Minibinder design against an archaeal acylphosphatase

The target was the acylphosphatase of a Thermoplasmata archaeon, or possibly one domain of that protein. Its site comprised a loop, the helix following it and a few neighboring residues. All structures and binding outcomes described here came from computation rather than experiment.

Target sequence: MTASGRVDEVGVRLVFTGRVQGVYFRMNTKEEALRLGLRGWVRNLPDGRVEAWVEGDRRAVGQLLEYCQGDIPNAQVDMVDMEEGTISGDYPSFEIRM

Starting binder, 77 residues: MTREEAVKLGAMEVLEIVKYEVKKKDGEKTLKMLKKLEEGLTASELKEAFDRAEKKLRERGEEEKLKAYEKIHKKVA

Computed backbone of the complex, before any changes:
């Protein structure tokens, strides 16, 4: 089977802890992810955290992480849990998952 | 379209979604309307559109609509 993925792309699962619900965190994350050419999704968890799956260029993922931790108005990220995973190729864009 | 125009139109659309939520109570349709609104605005514009809609509802004392507003706002914010 021939691999068809993009060189230097990664897939990562992110979970943000802090004041991240009720502050338009998901909308800001989507906006920046689209600007960076990233794919995947972001959603609120029932426990007050925000979860995302992000696929794309490794540098762009790092830029998204910096943005989410420091540039979203009225948000405060206290912790980010990150786990690399396998790119699925199932995400043509970046969406808010309800 | 200028930011002010986008925010004004967005606030009108929030108010229409609120009216719909009061009458129809169809959660799937409400989510579709919210998604379409989100696609048309930046995060900053969306926040301000919701804020303006809330202010108008409070100024007019529209308590039933304010309850519906809070339900839809929670889905977006």
């Amino acid at each position: 089977m021939t691999a068809s993925g993009r060189v230097d792309e990664v897939g990562v699962r992110l979970v943000f802890t802090g004041r991240v619900q009720g502050v338009y965190f998901r909308m800001n994350t989507k906006e920046e992810a689209l600007r960076l050419g990233l794919r995947g999704w972001v959603r609120n968890l029932p426990d007050g955290r925000v979860e995302a799956w992000v696929e794309g260029d490794r540098r762009a993922v790092g830029q998204l992480l910096e943005y989410c931790q420091g540039d979203i108005p009225n948000a405060q990220v206290d912790m980010v849990d990150m786990e690399e995973g396998t790119i699925s190729g199932d995400y043509p864009s970046f969406e808010i998952r309800m | 379209m200028t930011r002010e125009e986008a925010v004004k139109l967005g606030a009108m659309e929030v108010l229409e979604i609120v009216k719909y939520e009061v009458k129809k109570k169809d959660g799937e349709k409400t989510l579709k309307m919210l998604k379409k609104l989100e696609e048309g605005l930046t995060a900053s514009e969306l926040k301000e559109a919701f804020d303006r809609a809330e202010k108008k509802l409070r100024e007019r004392g529209e308590e039933e609509k304010l309850k519906a507003y809070e339900k839809i706002h929670k889905k977006v914010a």

The target loop carried G22, V23 and Y24, and the helix R26, M27 and N28. In the starting model, binder E38, A43, L46 and K47 lay against a patch formed by target Y24, M27 and N28. Binder H73 hydrogen-bonded to target Y24, K75 and V76 made backbone hydrogen bonds to target R26, and the C-terminal A77 bonded backbone to backbone with the target loop. Every edit below was to the binder, and each step was compared with the working design, the best one up to that point.

The first step was L46M, in helix 3, where leucine rested against target Y24 and M27. In the presence of L46M, predicted binding appeared enhanced, and the edit was kept. Methionine touched the same residues, so its unbranched, flexible chain may simply have fitted better between the ring and the target's own methionine.

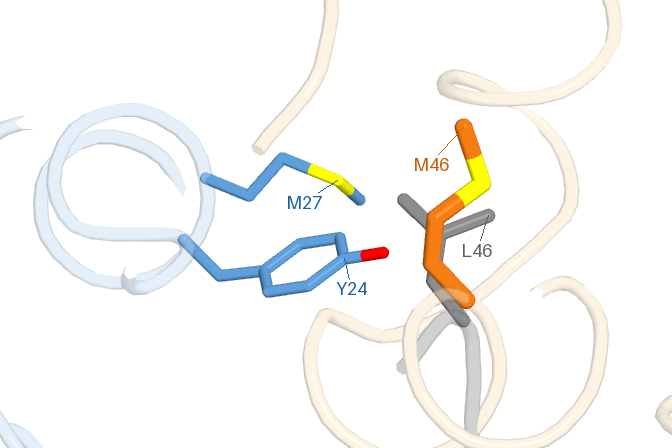
L46M beside target Y24 and M27, with the old side chain gray, the new one orange and target residues blue. The close-ups each come from a single predicted structure, whose polar contacts are dashed; only those that persist from model to model count as bonds in the text.

Next came F50M, a turn further along helix 3, where phenylalanine only grazed target Y24. The edit was predicted to favor binding and joined the working design. M50 settled against Y24, while binder H73 lost its hydrogen bond to that tyrosine. A pliable side chain probably reached the ring more easily than a rigid one, outweighing the lost bond.

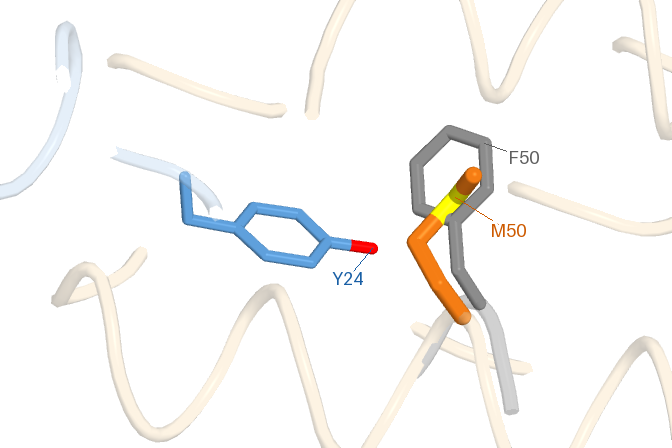
F50M beside target Y24.

K74F, in helix 4, replaced a lysine in marginal contact with target R26. Relative to the working design, it seemed to strongly disfavor the modelled complex and was dropped. The variant could not be placed reliably on the target, leaving no contacts to interpret. A bulky ring may have been hard to accommodate so near the binder's C-terminus.

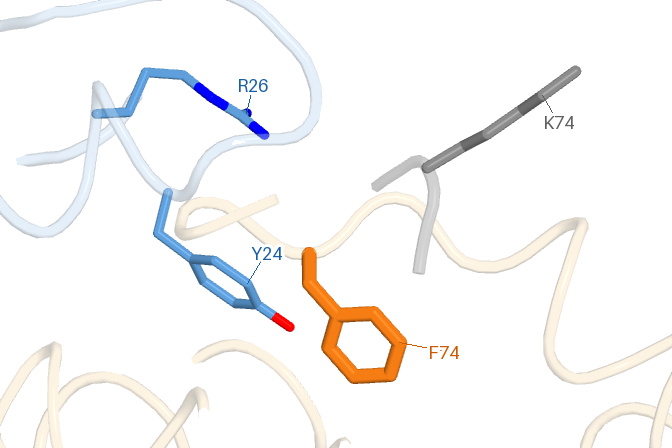
K74F overlaid on the earlier design's pose, with target Y24 and R26.

H73F changed the adjacent histidine, which by then only brushed target G22 and Y24. Predicted binding was much weaker than for the working design, and the histidine stayed. Again no dependable pose emerged. The position may need a smaller or more polar ring, though no contacts were available to support that.

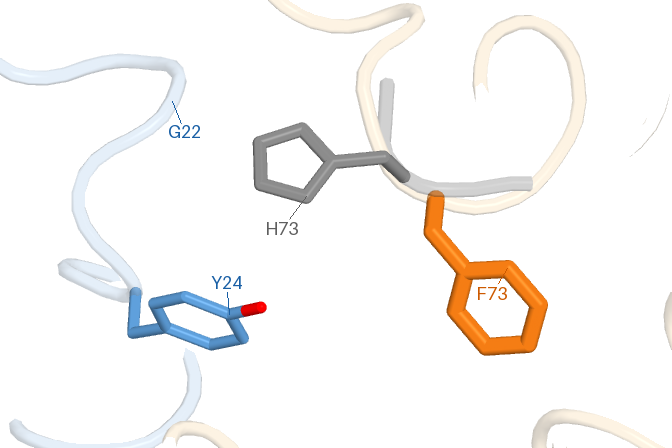
H73F overlaid on the earlier design's pose, with target G22 and Y24.

A77S altered the terminal alanine, which sat against target G22 and Y24 and made backbone hydrogen bonds with G22, V23 and Y24. The predicted outlook was neutral, and the edit was not adopted. Serine preserved all these contacts, presumably because it is small and the bonds belonged to the main chain.

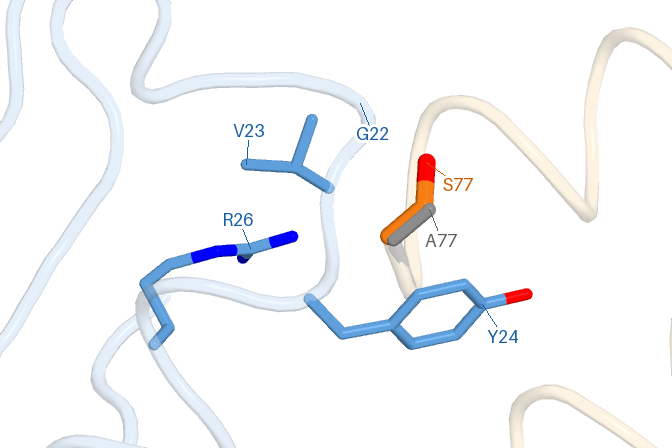
A77S with target G22, V23, Y24 and R26.

V76Q replaced a helix 4 valine that lightly touched target Y24, R26 and M27. Its computed effect on binding was a large reduction, so valine was retained. Glutamine made the same faint contacts, which left the result unexplained. A compact nonpolar residue may suit this spot better than a longer amide.

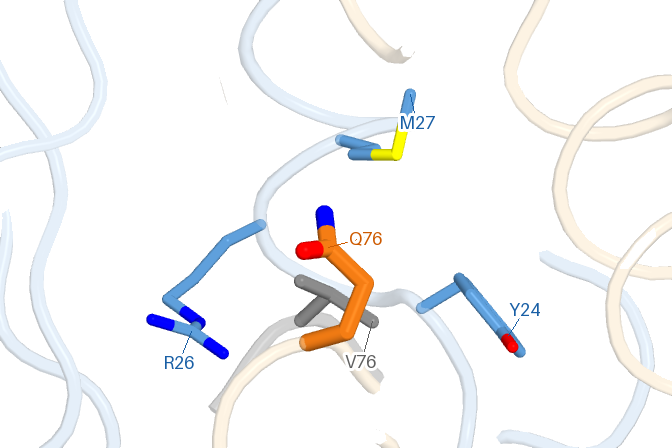
V76Q with target Y24, R26 and M27.

A77E returned to the alanine bonded to the target loop. With this edit, predicted binding appeared greatly diminished, and it was discarded. E77 kept the backbone bonds to target V23 and Y24 but lost the one to G22. Binder V76 came to rest against Y24, while M46 lost that contact. Since serine had been tolerated, glutamate's length or charge probably shifted the terminus in the loop.

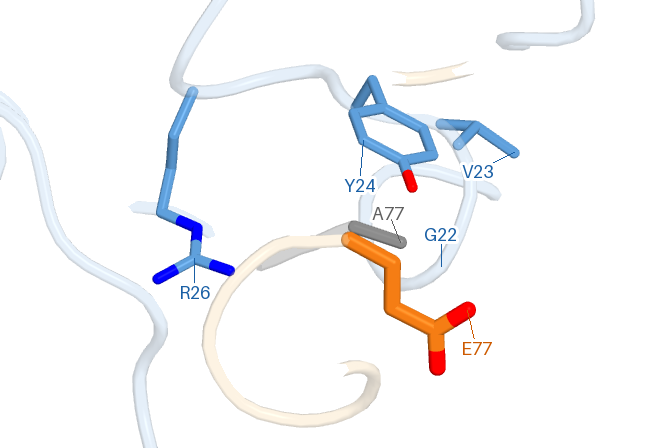
A77E with target G22, V23, Y24 and R26.

K35E/K75I combined two edits: K35, in helix 2, had no persistent contact with the target, and K75, in helix 4, made a backbone hydrogen bond to target R26. The pair was predicted to favor binding strongly, and both were carried forward. E35 stayed clear of the target and I75 kept the backbone bond, so the contacts did not explain the gain. Removing positive charge may have eased the approach to R26, but neither edit was tried alone and neither could be given the credit.

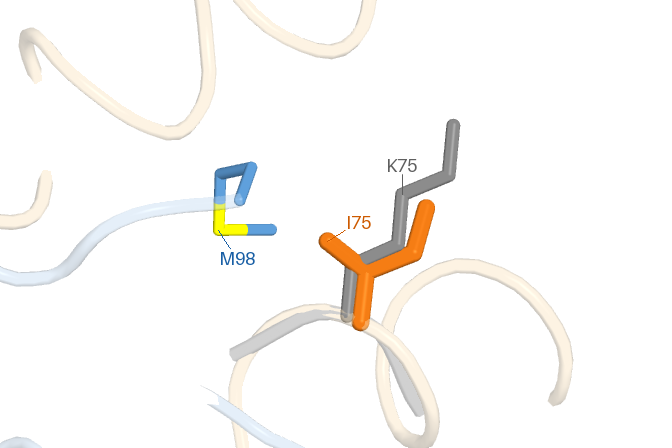
K75I, with target M98.

T30V/L31K changed two helix 2 residues, neither in regular contact with the target. Relative to the working design, the pair seemed to disfavor complex formation in the model and was set aside. V30 remained off the interface, while K31 lay against target M98. That new contact evidently did not offset whatever the edits cost.

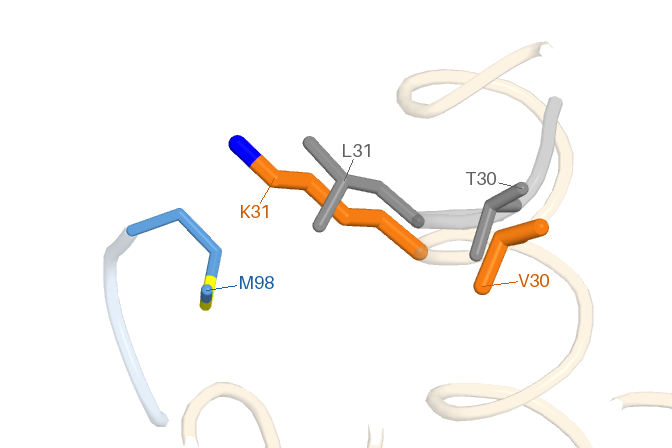
T30V/L31K, with target M98.

L31K was then tried alone, again replacing a leucine that had no lasting contact with the target. Its predicted binding was weaker than the working design's, and it was not kept. This time K31 had no lasting contact either. The edit was therefore enough to cause a loss without T30V, perhaps because leucine helped hold the binder's helices together.

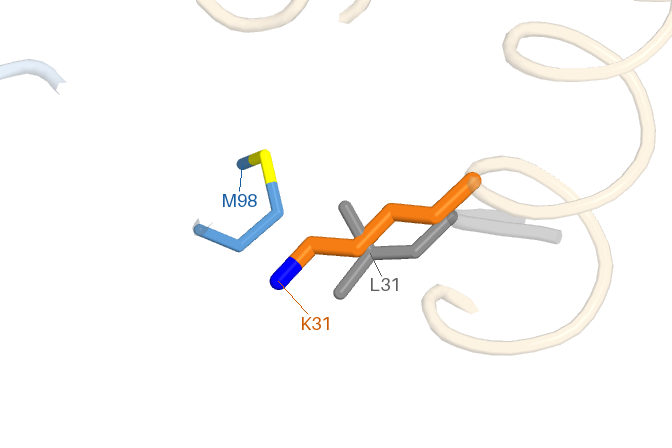
L31K, with target M98.

L31K/E39K paired that edit with a charge reversal at E39, another helix 2 residue that made no consistent contact. The predicted outlook was strongly negative, and the pair was rejected. K31 stayed off the target, and K39 skimmed target K30 and E95. As the loss exceeded that of L31K alone, E39K probably added to it, possibly by bringing positive charge near target K30.

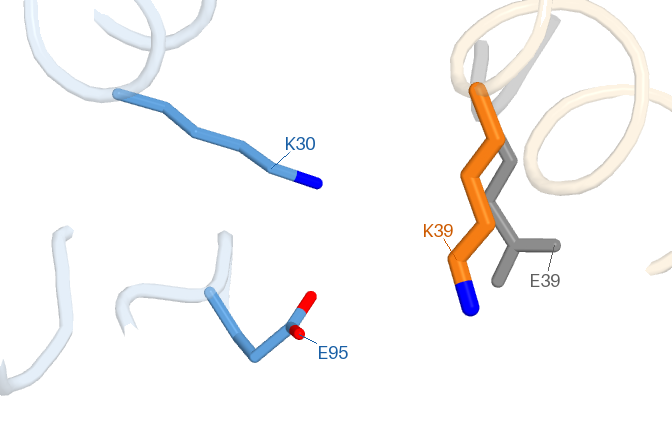
E39K with target K30 and E95.

K74A shortened the helix 4 lysine, then in slight contact with target R26 and N44. The computed effect on binding was neutral, and the working design was unchanged. Alanine retained the same slight contacts. The lysine's charge thus seemed dispensable, suggesting that the earlier result with K74F came from adding a large ring.

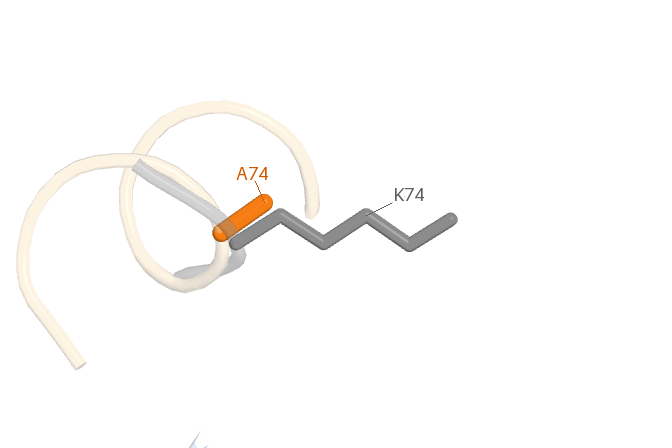
K74A, with no target residue close enough to be drawn.

M50F put phenylalanine back in place of the methionine lying against target Y24. In its presence, predicted binding appeared sharply diminished, so M50 remained. F50 hardly reached Y24, and binder H73 regained its hydrogen bond to the tyrosine. This mirrored the second step and supported the inference that close contact from position 50 was worth more than that bond.

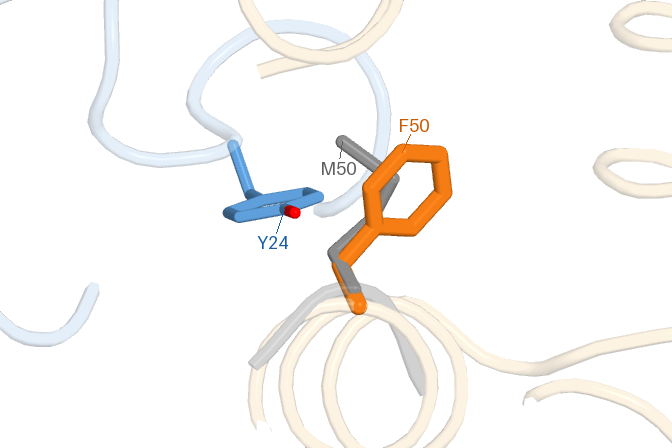
M50F beside target Y24.

A6V/K25P changed a helix 1 alanine and a loop lysine, neither of which engaged the target. The pair had a neutral influence on predicted binding and was not taken up. V6 and P25 were also away from the interface, which probably accounted for the lack of effect.

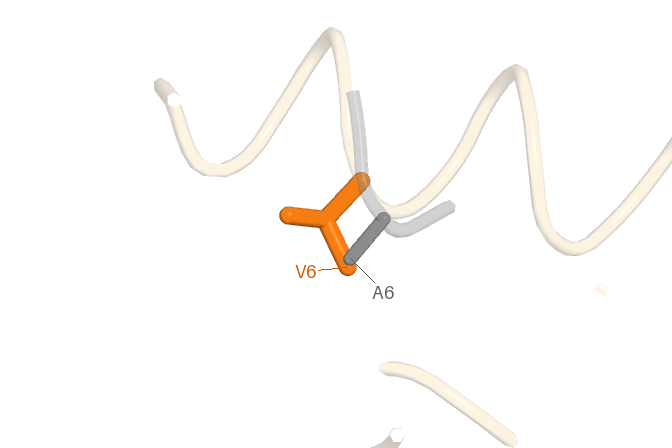
A6V, with no target residue close enough to be drawn.

E16K reversed the charge of a helix 1 residue that had no sustained contact with the target. It seemed to leave modelled complex formation unaffected, and E16 was retained. K16 made no such contact either, so charge at this position apparently mattered little.

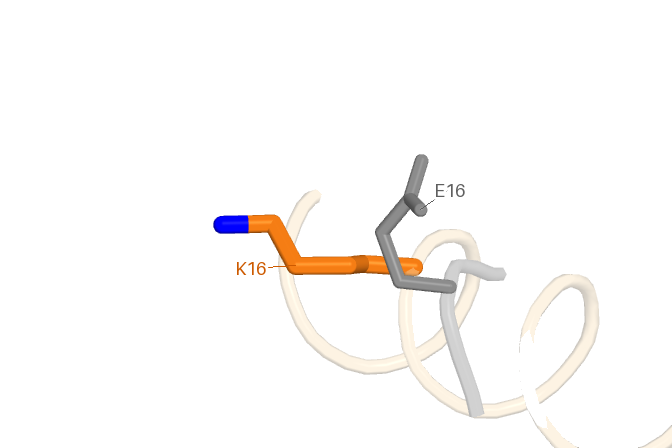
E16K, with no target residue close enough to be drawn.

M46L restored leucine where methionine lay against target Y24 and M27. Predicted binding was weaker than for the working design, and methionine stayed. Leucine reached the same residues, so, as in the first step, the difference probably lay in how well the side chain fitted.

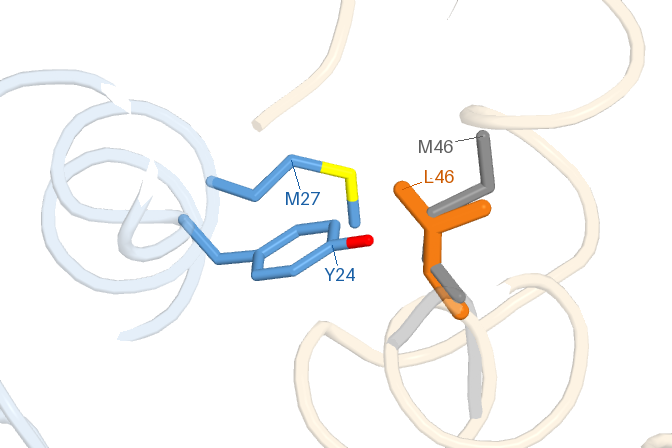
M46L beside target Y24 and M27.

The best design overall came from the eighth step and carried K35E/L46M/F50M/K75I. Its interface was modelled with confidence, and it was predicted to bind far better than the starting design.

Final binder: MTREEAVKLGAMEVLEIVKYEVKKKDGEKTLKMLEKLEEGLTASEMKEAMDRAEKKLRERGEEEKLKAYEKIHKIVA

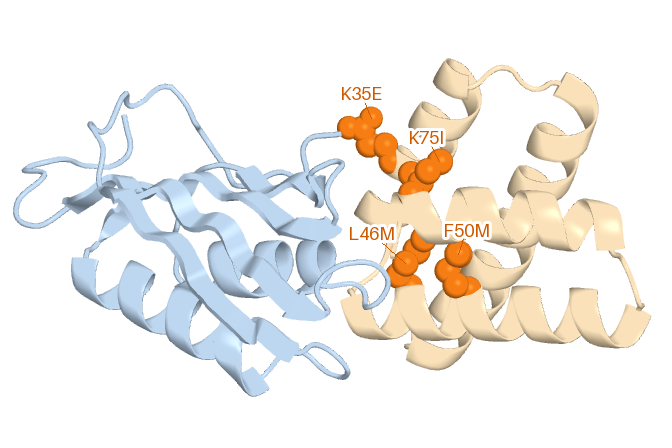
The whole final complex, with the target pale blue, the binder pale orange and side chains that differ from the start shown as orange spheres.

The predictions favored a binder that covered target Y24 and M27 with flexible nonpolar side chains. Methionine was preferred to leucine at binder position 46 and to phenylalanine at 50. Binder E38, A43 and K47 completed this patch, although they were never varied. At the C-terminus, the models favored a small residue at 77, alanine or serine, with its backbone bonded to target G22, V23 and Y24, and they retained a backbone bond from position 75 to target R26. E35 and I75 were favored as a pair.

The predictions argued against phenylalanine at binder positions 73 and 74, glutamine at 76 and glutamate at 77. They also disfavored lysine at 31, especially together with lysine at 39. Alanine at 74 and the edits tried at 6, 16 and 25 were tolerated without any predicted gain.